Side-chain substitutions in a minibinder against a Corynebacterium UTRA domain

The site on this UTRA domain-containing protein from Corynebacterium posed a mixed chemical problem. It consisted largely of β-strands, with backbone groups needing hydrogen-bond partners and nonpolar side chains lying among charged arginines. The starting design, a 65-residue minibinder, threaded its second strand between two target strands and rested later strands on the adjoining surface. All structures and effects reported here came from a structure prediction model, not from measurement, and real binding may differ.

Target sequence: MPRYSTHLKISDTAQIVSVLRLRLMDGEPAMVERLNYPLDVGKHILTFDTDSGSIYRHLLDSGVDIAYSTHTIDAVPANEEDAALLKIQMGAPLLRVRRRAFTLA

Starting binder sequence: MKFPLPPDDNEFVLTPTQLSDNEYVYTFQLKTKDGKFITIRVLVEKGEDGEFDVKVIDEEESEDE

The predicted pose of the binder on its target:
Amino acid sequence: MPRYSTHLKISDTAQIVSVLRLRLMDGEPAMVERLNYPLDVGKHILTFDTDSGSIYRHLLDSGVDIAYSTHTIDAVPANEEDAALLKIQMGAPLLRVRRRAFTLA
Amino acid sequence: MKFPLPPDDNEFVLTPTQLSDNEYVYTFQLKTKDGKFITIRVLVEKGEDGEFDVKVIDEEESEDE
């Protein structure tokens, strides 16, 4: 069953597809995903049911050539938006994971 | 020659399991290109000054089977 709630936005000015996705565990919000893709990558997301599964796997299956990615990890206090989305108090500690994906072609 | 994908700025924020008044544990997975998972556990300790101390405490690779 779907465990996501997705909001999709296209920016004409920046040529970006933006995804805001809330991941649920046992019906409760556990993770906020803020994803931004260049339009030539993000176009593959526009026809995908983003409530149904892995966006990363869908991009790979669509032929997007991701050569490697880097990740950074830190802890941040929940801001107002995250607190509302995750149903937690402002300032509650969140783990933040940032991912950059690269192509070499 | 490198062509990073701007703006590929993916960010995830996760809620914890709280172990004590100032200790929090997080678990997340990264899917590798070859279909494996890396599961990472992170301990966060909140100090009296409000600063967070972040430590990776476990890292485990598994198959998607």

Each step modified the current lead, initially the starting design, and was compared with it. Substitutions always refer to the binder.

The first step was L30I+K33P. L30, in the fourth strand, lay against target H71, while loop residue K33 formed a salt bridge with target D65 and a hydrogen bond to the I66 backbone. The variant was predicted to bind better and became the current lead. I30 kept the H71 contact, but P33 only grazed target Y56, I66 and A67, and binder D9 lost its salt bridge to target R100. The contacts did not explain the gain, although proline may have stiffened the loop.

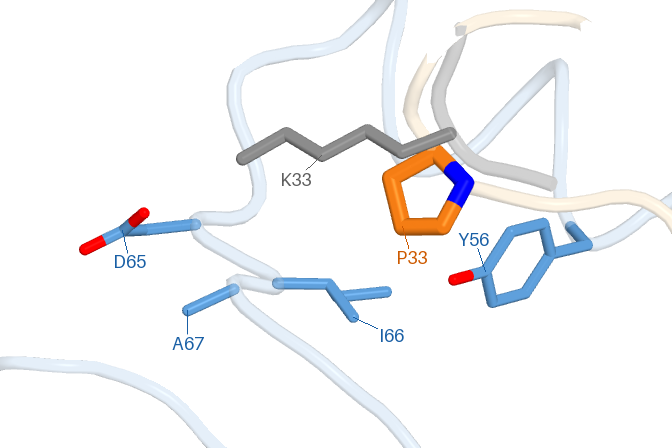
K33P near target Y56, D65, I66 and A67, with the old side chain gray, the new one orange and target residues blue. Here and below, any dashes link polar atoms that lie close in one sampled model; some don't hold up in repeat predictions, and the text doesn't count them.

L5A+E11F followed. In the first strand, L5 touched target A101 and paired with its backbone; in the second, E11 paired with target R34 and rested against R96 and R98. This combination was expected to be a far weaker binder. No reliable bound arrangement emerged. Replacing an acid with an aromatic ring beside arginines was a plausible cause, but so was shortening the leucine.

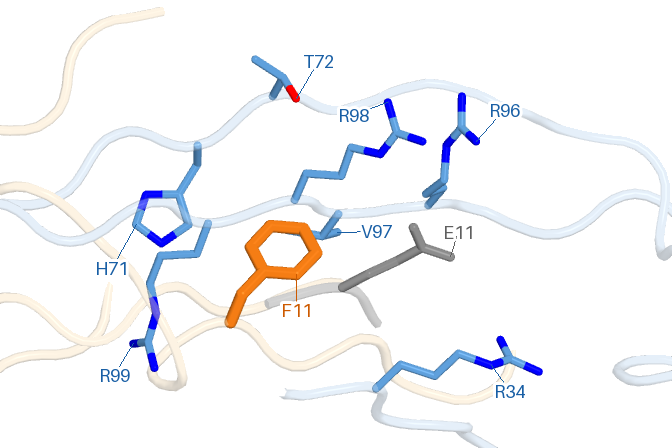
E11F laid onto the earlier design's pose, with target R34, R96, V97, R98 and R99.

E11D changed the same glutamate alone, shortening the side chain that lay along target R96 and R98. It was computed to be strongly unfavorable. D11 retained the R34 backbone bond and the R98 contact but no longer reached R96. Since the charge was unchanged, glutamate's length probably mattered, as might aspartate's poorer fit to β-strands.

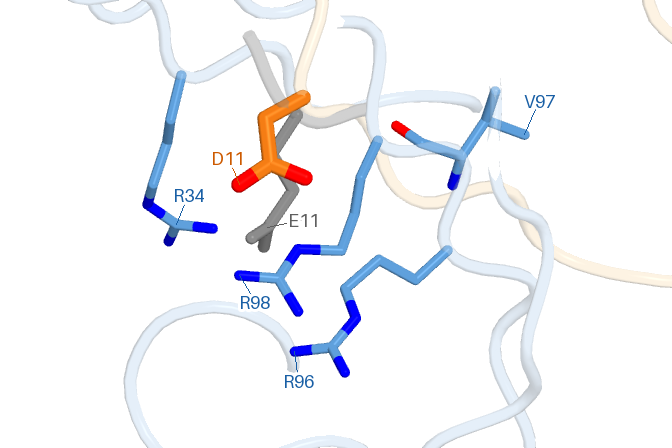
E11D with target R34, R96, V97 and R98.

V44A trimmed a fifth-strand valine that touched target A75. Predicted binding was essentially unchanged, and the lead was kept. A44 made no lasting target contact, while new ones appeared elsewhere, including a salt bridge from binder D8 to target R100. The valine's contribution was apparently small or readily offset.

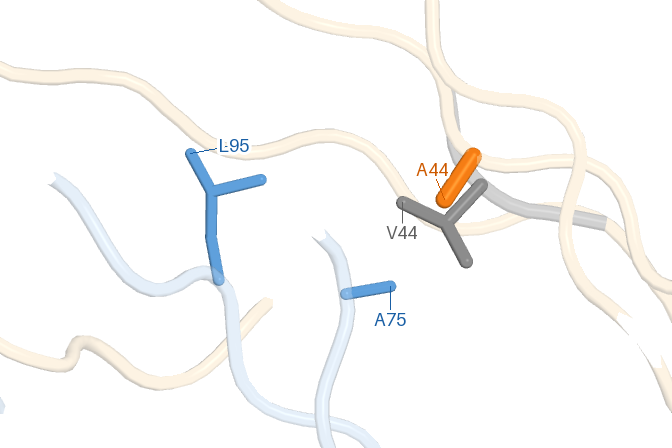
V44A with target A75 and L95.

In L14Y+Y26F, second-strand L14 had contacted target M31 and L95, and fourth-strand Y26 had lain on L94 and L95 while hydrogen bonding to the P93 backbone. The pair was computed to be neutral and was not retained. Y14 kept its backbone bond to L95 and touched M31 and V97; F26 preserved the packing but lost the hydrogen bond. Continued nonpolar coverage may have been sufficient.

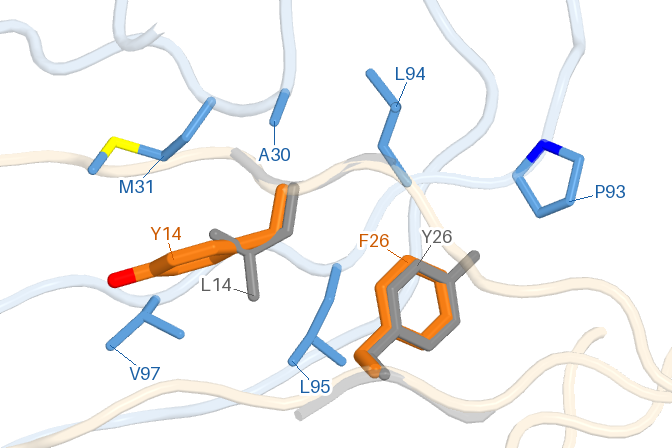
L14Y+Y26F with target M31, P93, L94, L95 and V97.

P7L replaced a loop proline that only brushed target P38. The result was expected to be a stronger binder and took over as the current lead. L7 settled against target I66, A101, F102 and T103 and formed a backbone hydrogen bond with A101, while binder K2, F3 and P4 gained contacts at target A105 and Y68. Leucine offers both a larger nonpolar surface and the backbone NH that proline lacks, which probably helped the N-terminal segment align with the target strand.

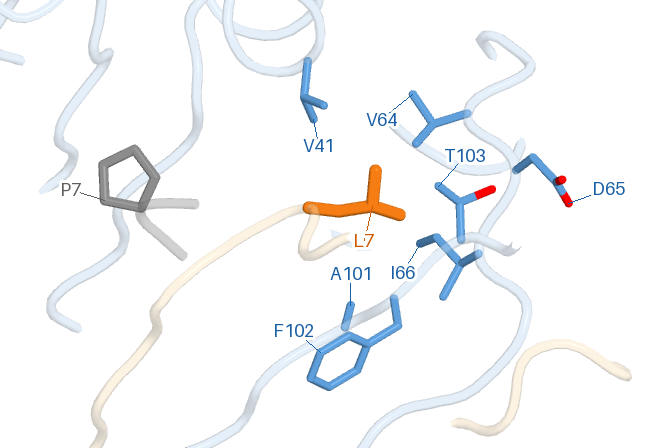
P7L, with the old binder laid onto the new pose, among target V41, V64, I66, A101, F102 and T103.

N10D altered a second-strand asparagine that touched target L35, hydrogen bonded to the N36 backbone and paired with R99. The variant was predicted to bind about as well as the lead, which stayed in place. D10 kept these interactions and added a salt bridge to R99. Salt bridges also shifted at neighboring residues, and the cost of stripping water from the new charge may have canceled any benefit.

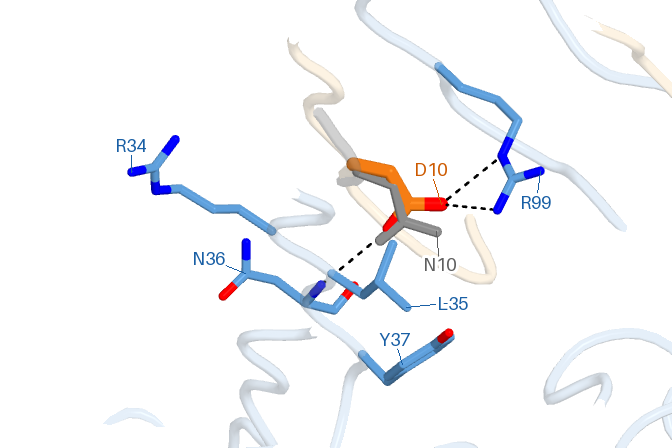
N10D with target L35, N36 and R99.

K31P removed a fourth-strand lysine that lay on target Y56, with its positive charge close to R57. This substitution was computed to be favorable and was carried forward. P31 maintained the Y56 contact and also touched target R99. Relief of charge repulsion was a likely reason, though proline's rigidity could have contributed.

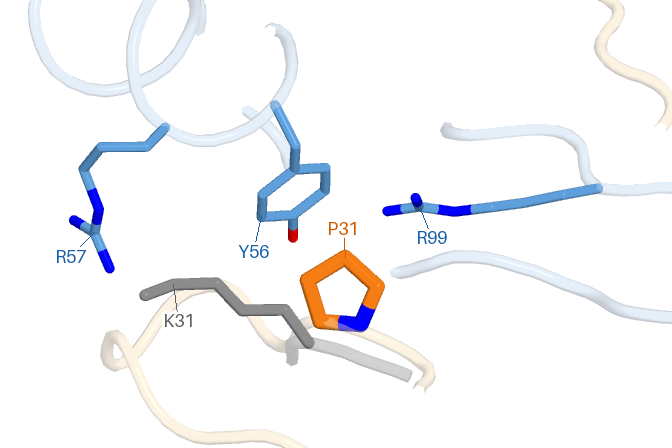
K31P with target Y56, R57 and R99.

The next step was D8E+V42R. Loop residue D8 touched target Y37 and A101 and hydrogen bonded to the A101 backbone, while fifth-strand V42 rested on target L95. The variant was predicted to bind much worse and was dropped. E8 gained a salt bridge to target R99, and R42 lay against I73 and L95, but binder L7 lost its packing with target V64 and A101. Either a charge on a nonpolar patch or a disturbed loop could have been responsible.

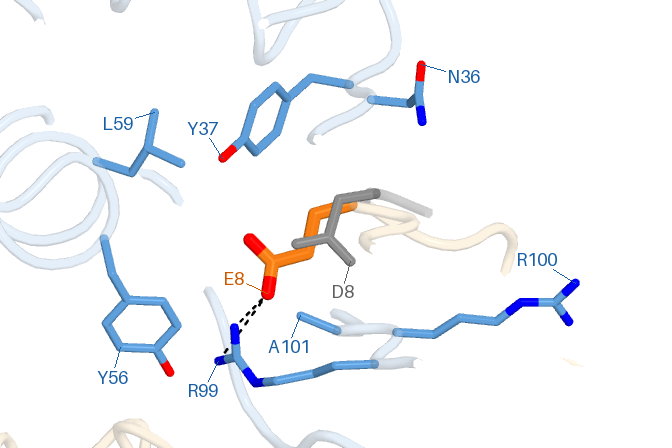
D8E with target Y37, Y56, R99, R100 and A101.

Y26F+G35Y again removed the hydroxyl from the tyrosine bonded to target P93, and enlarged a fifth-strand glycine that scarcely reached target R57. No appreciable change in binding was expected, so neither was kept. F26 stayed on target L94 and L95, while Y35 touched R57 and L60 and hydrogen bonded to D61. These additions may have been too peripheral to matter, or may have balanced the lost bond.

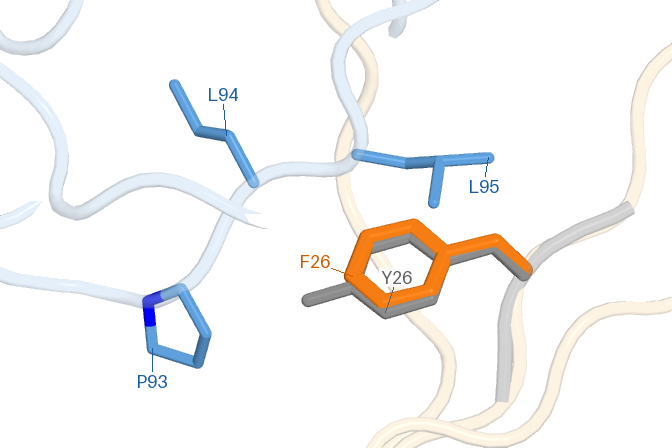
Y26F with target P93, L94 and L95.

In T15V+K46Q, loop residue T15 had hydrogen bonded to target A30 and touched L86 and I88, whereas fifth-strand K46 had no persistent partner. Predicted binding stayed level, and the lead was unchanged. V15 kept the backbone pairing with A30 and packed against A30 and L86; Q46 remained out of contact. The threonine hydroxyl therefore seemed dispensable in this combination.

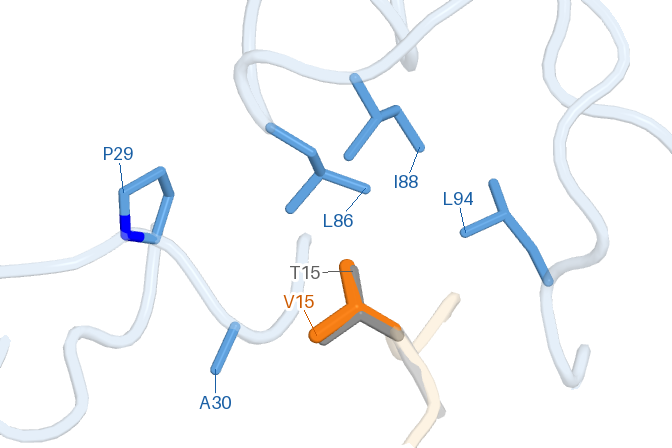
T15V with target A30, L86 and I88.

N10S shortened the asparagine that touched target L35 and bonded to N36 and R99. It was expected to be a weaker binder and was set aside. S10 retained the L35 contact and R99 pairing but lost the hydrogen bond to the N36 backbone, probably because serine was too short.

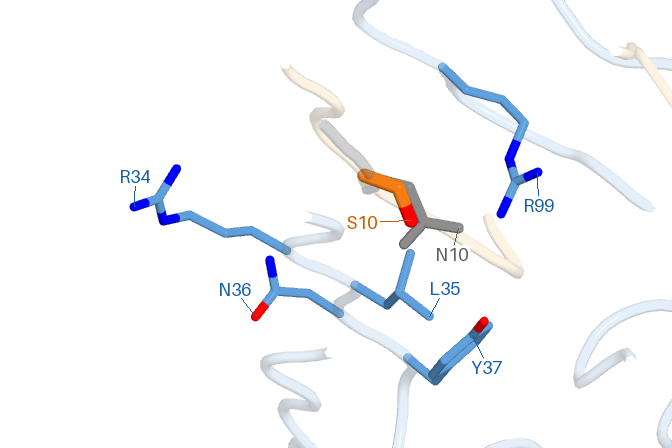
N10S with target L35, N36 and R99.

N10V put a branched, nonpolar side chain in place of that asparagine, again beside target L35, N36 and R99. It was computed to be unfavorable and was discarded. V10 packed against L35 and R99 but also lacked the N36 bond. Of the residues examined here, only asparagine and aspartate made that bond, suggesting that it accounted for their predicted advantage.

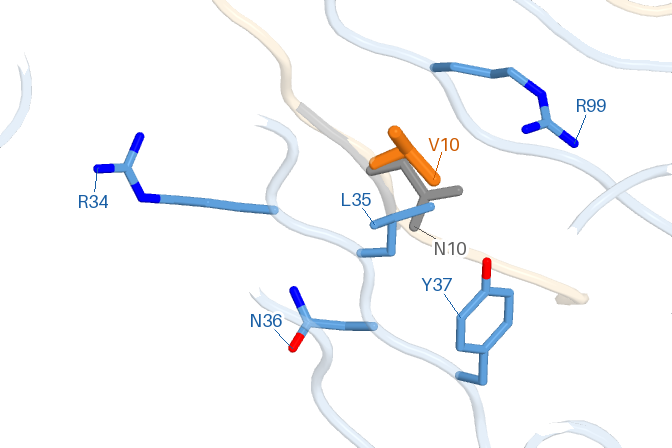
N10V with target L35, N36 and R99.

L7F+L14I changed two leucines: L7 sat among target V41, V64, I66 and A101 to T103, and L14 lay on target M31 and L95. The pair was predicted to bind worse and was not adopted. Both replacements kept the same partners, but binder F3 lost its backbone bond to target A105, and T15 and P31 also lost contacts. Altered side-chain shape may have shifted the binder, although neither substitution could be singled out.

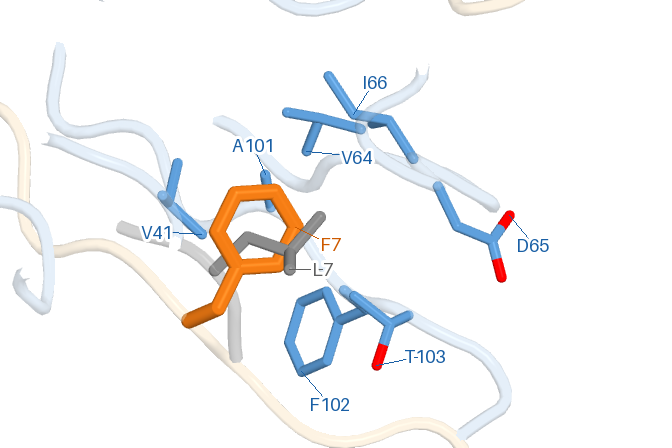
L7F with target V41, V64, I66, A101, F102 and T103.

V13L lengthened a second-strand valine that paired with target V32 and touched V32, L94 and R96. Its computed effect was negligible, and valine was retained. L13 preserved the backbone bond and exchanged packing on V32 for contact with target D82, suggesting room for either side chain.

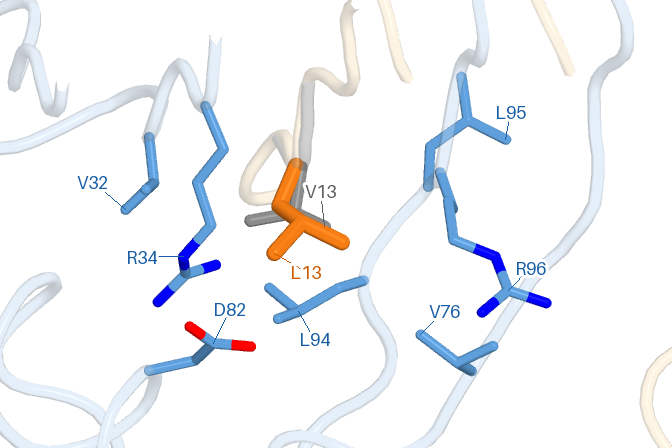
V13L with target V32, D82, L94 and R96.

V54F enlarged a sixth-strand valine resting on target D74 and A75. The variant was expected to be a much weaker binder. F54 touched target I73 and D74 but left A75, so the ring may have been too bulky to sit where valine did.

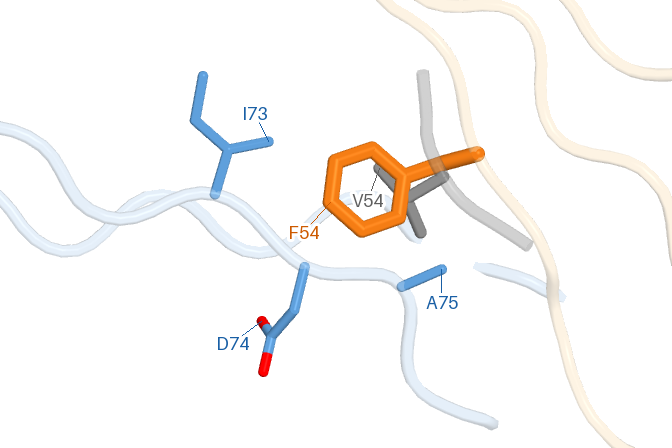
V54F with target I73, D74 and A75.

The best design overall carried P7L+L30I+K31P+K33P. It was predicted to bind far better than the starting design, with a confidently modelled interface.

Final binder sequence: MKFPLPLDDNEFVLTPTQLSDNEYVYTFQIPTPDGKFITIRVLVEKGEDGEFDVKVIDEEESEDE

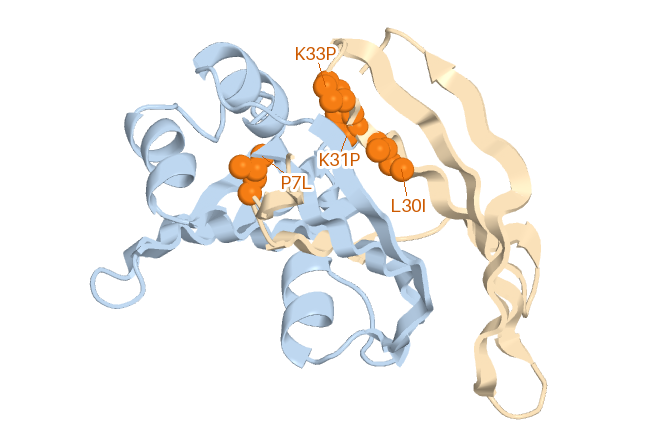
The final complex, with the target pale blue, the binder pale orange and side chains differing from the start as orange spheres.

Taken together, the predictions favored a binder whose residues 9 to 15 paired with target strands on both sides, along A30 to N36 and L95 to R99, with the N-terminal segment continuing along A101 to A105. Within that framework they favored leucine at binder position 7, asparagine or aspartate at 10 to reach the target N36 backbone, and glutamate at 11 beside target R96. Proline was preferred to lysine at 31, near target R57, and I30 and P33 helped as a pair. Nonpolar coverage of target M31, L95 and V97 came from binder F12, L14, Y26, F28 and V42, although F12 and F28 were never varied. Binder positions 13 and 44 tolerated modest changes, as did 15, 26 and 35 in combinations.

The predictions argued against serine or valine at binder position 10, aspartate at 11 and phenylalanine at 54, and against the pairs L5A+E11F, D8E+V42R and L7F+L14I. Added salt bridges did not reliably improve predicted binding; this target appeared to favor continuous backbone pairing, well-fitted side chains and no positive charge beside its R57.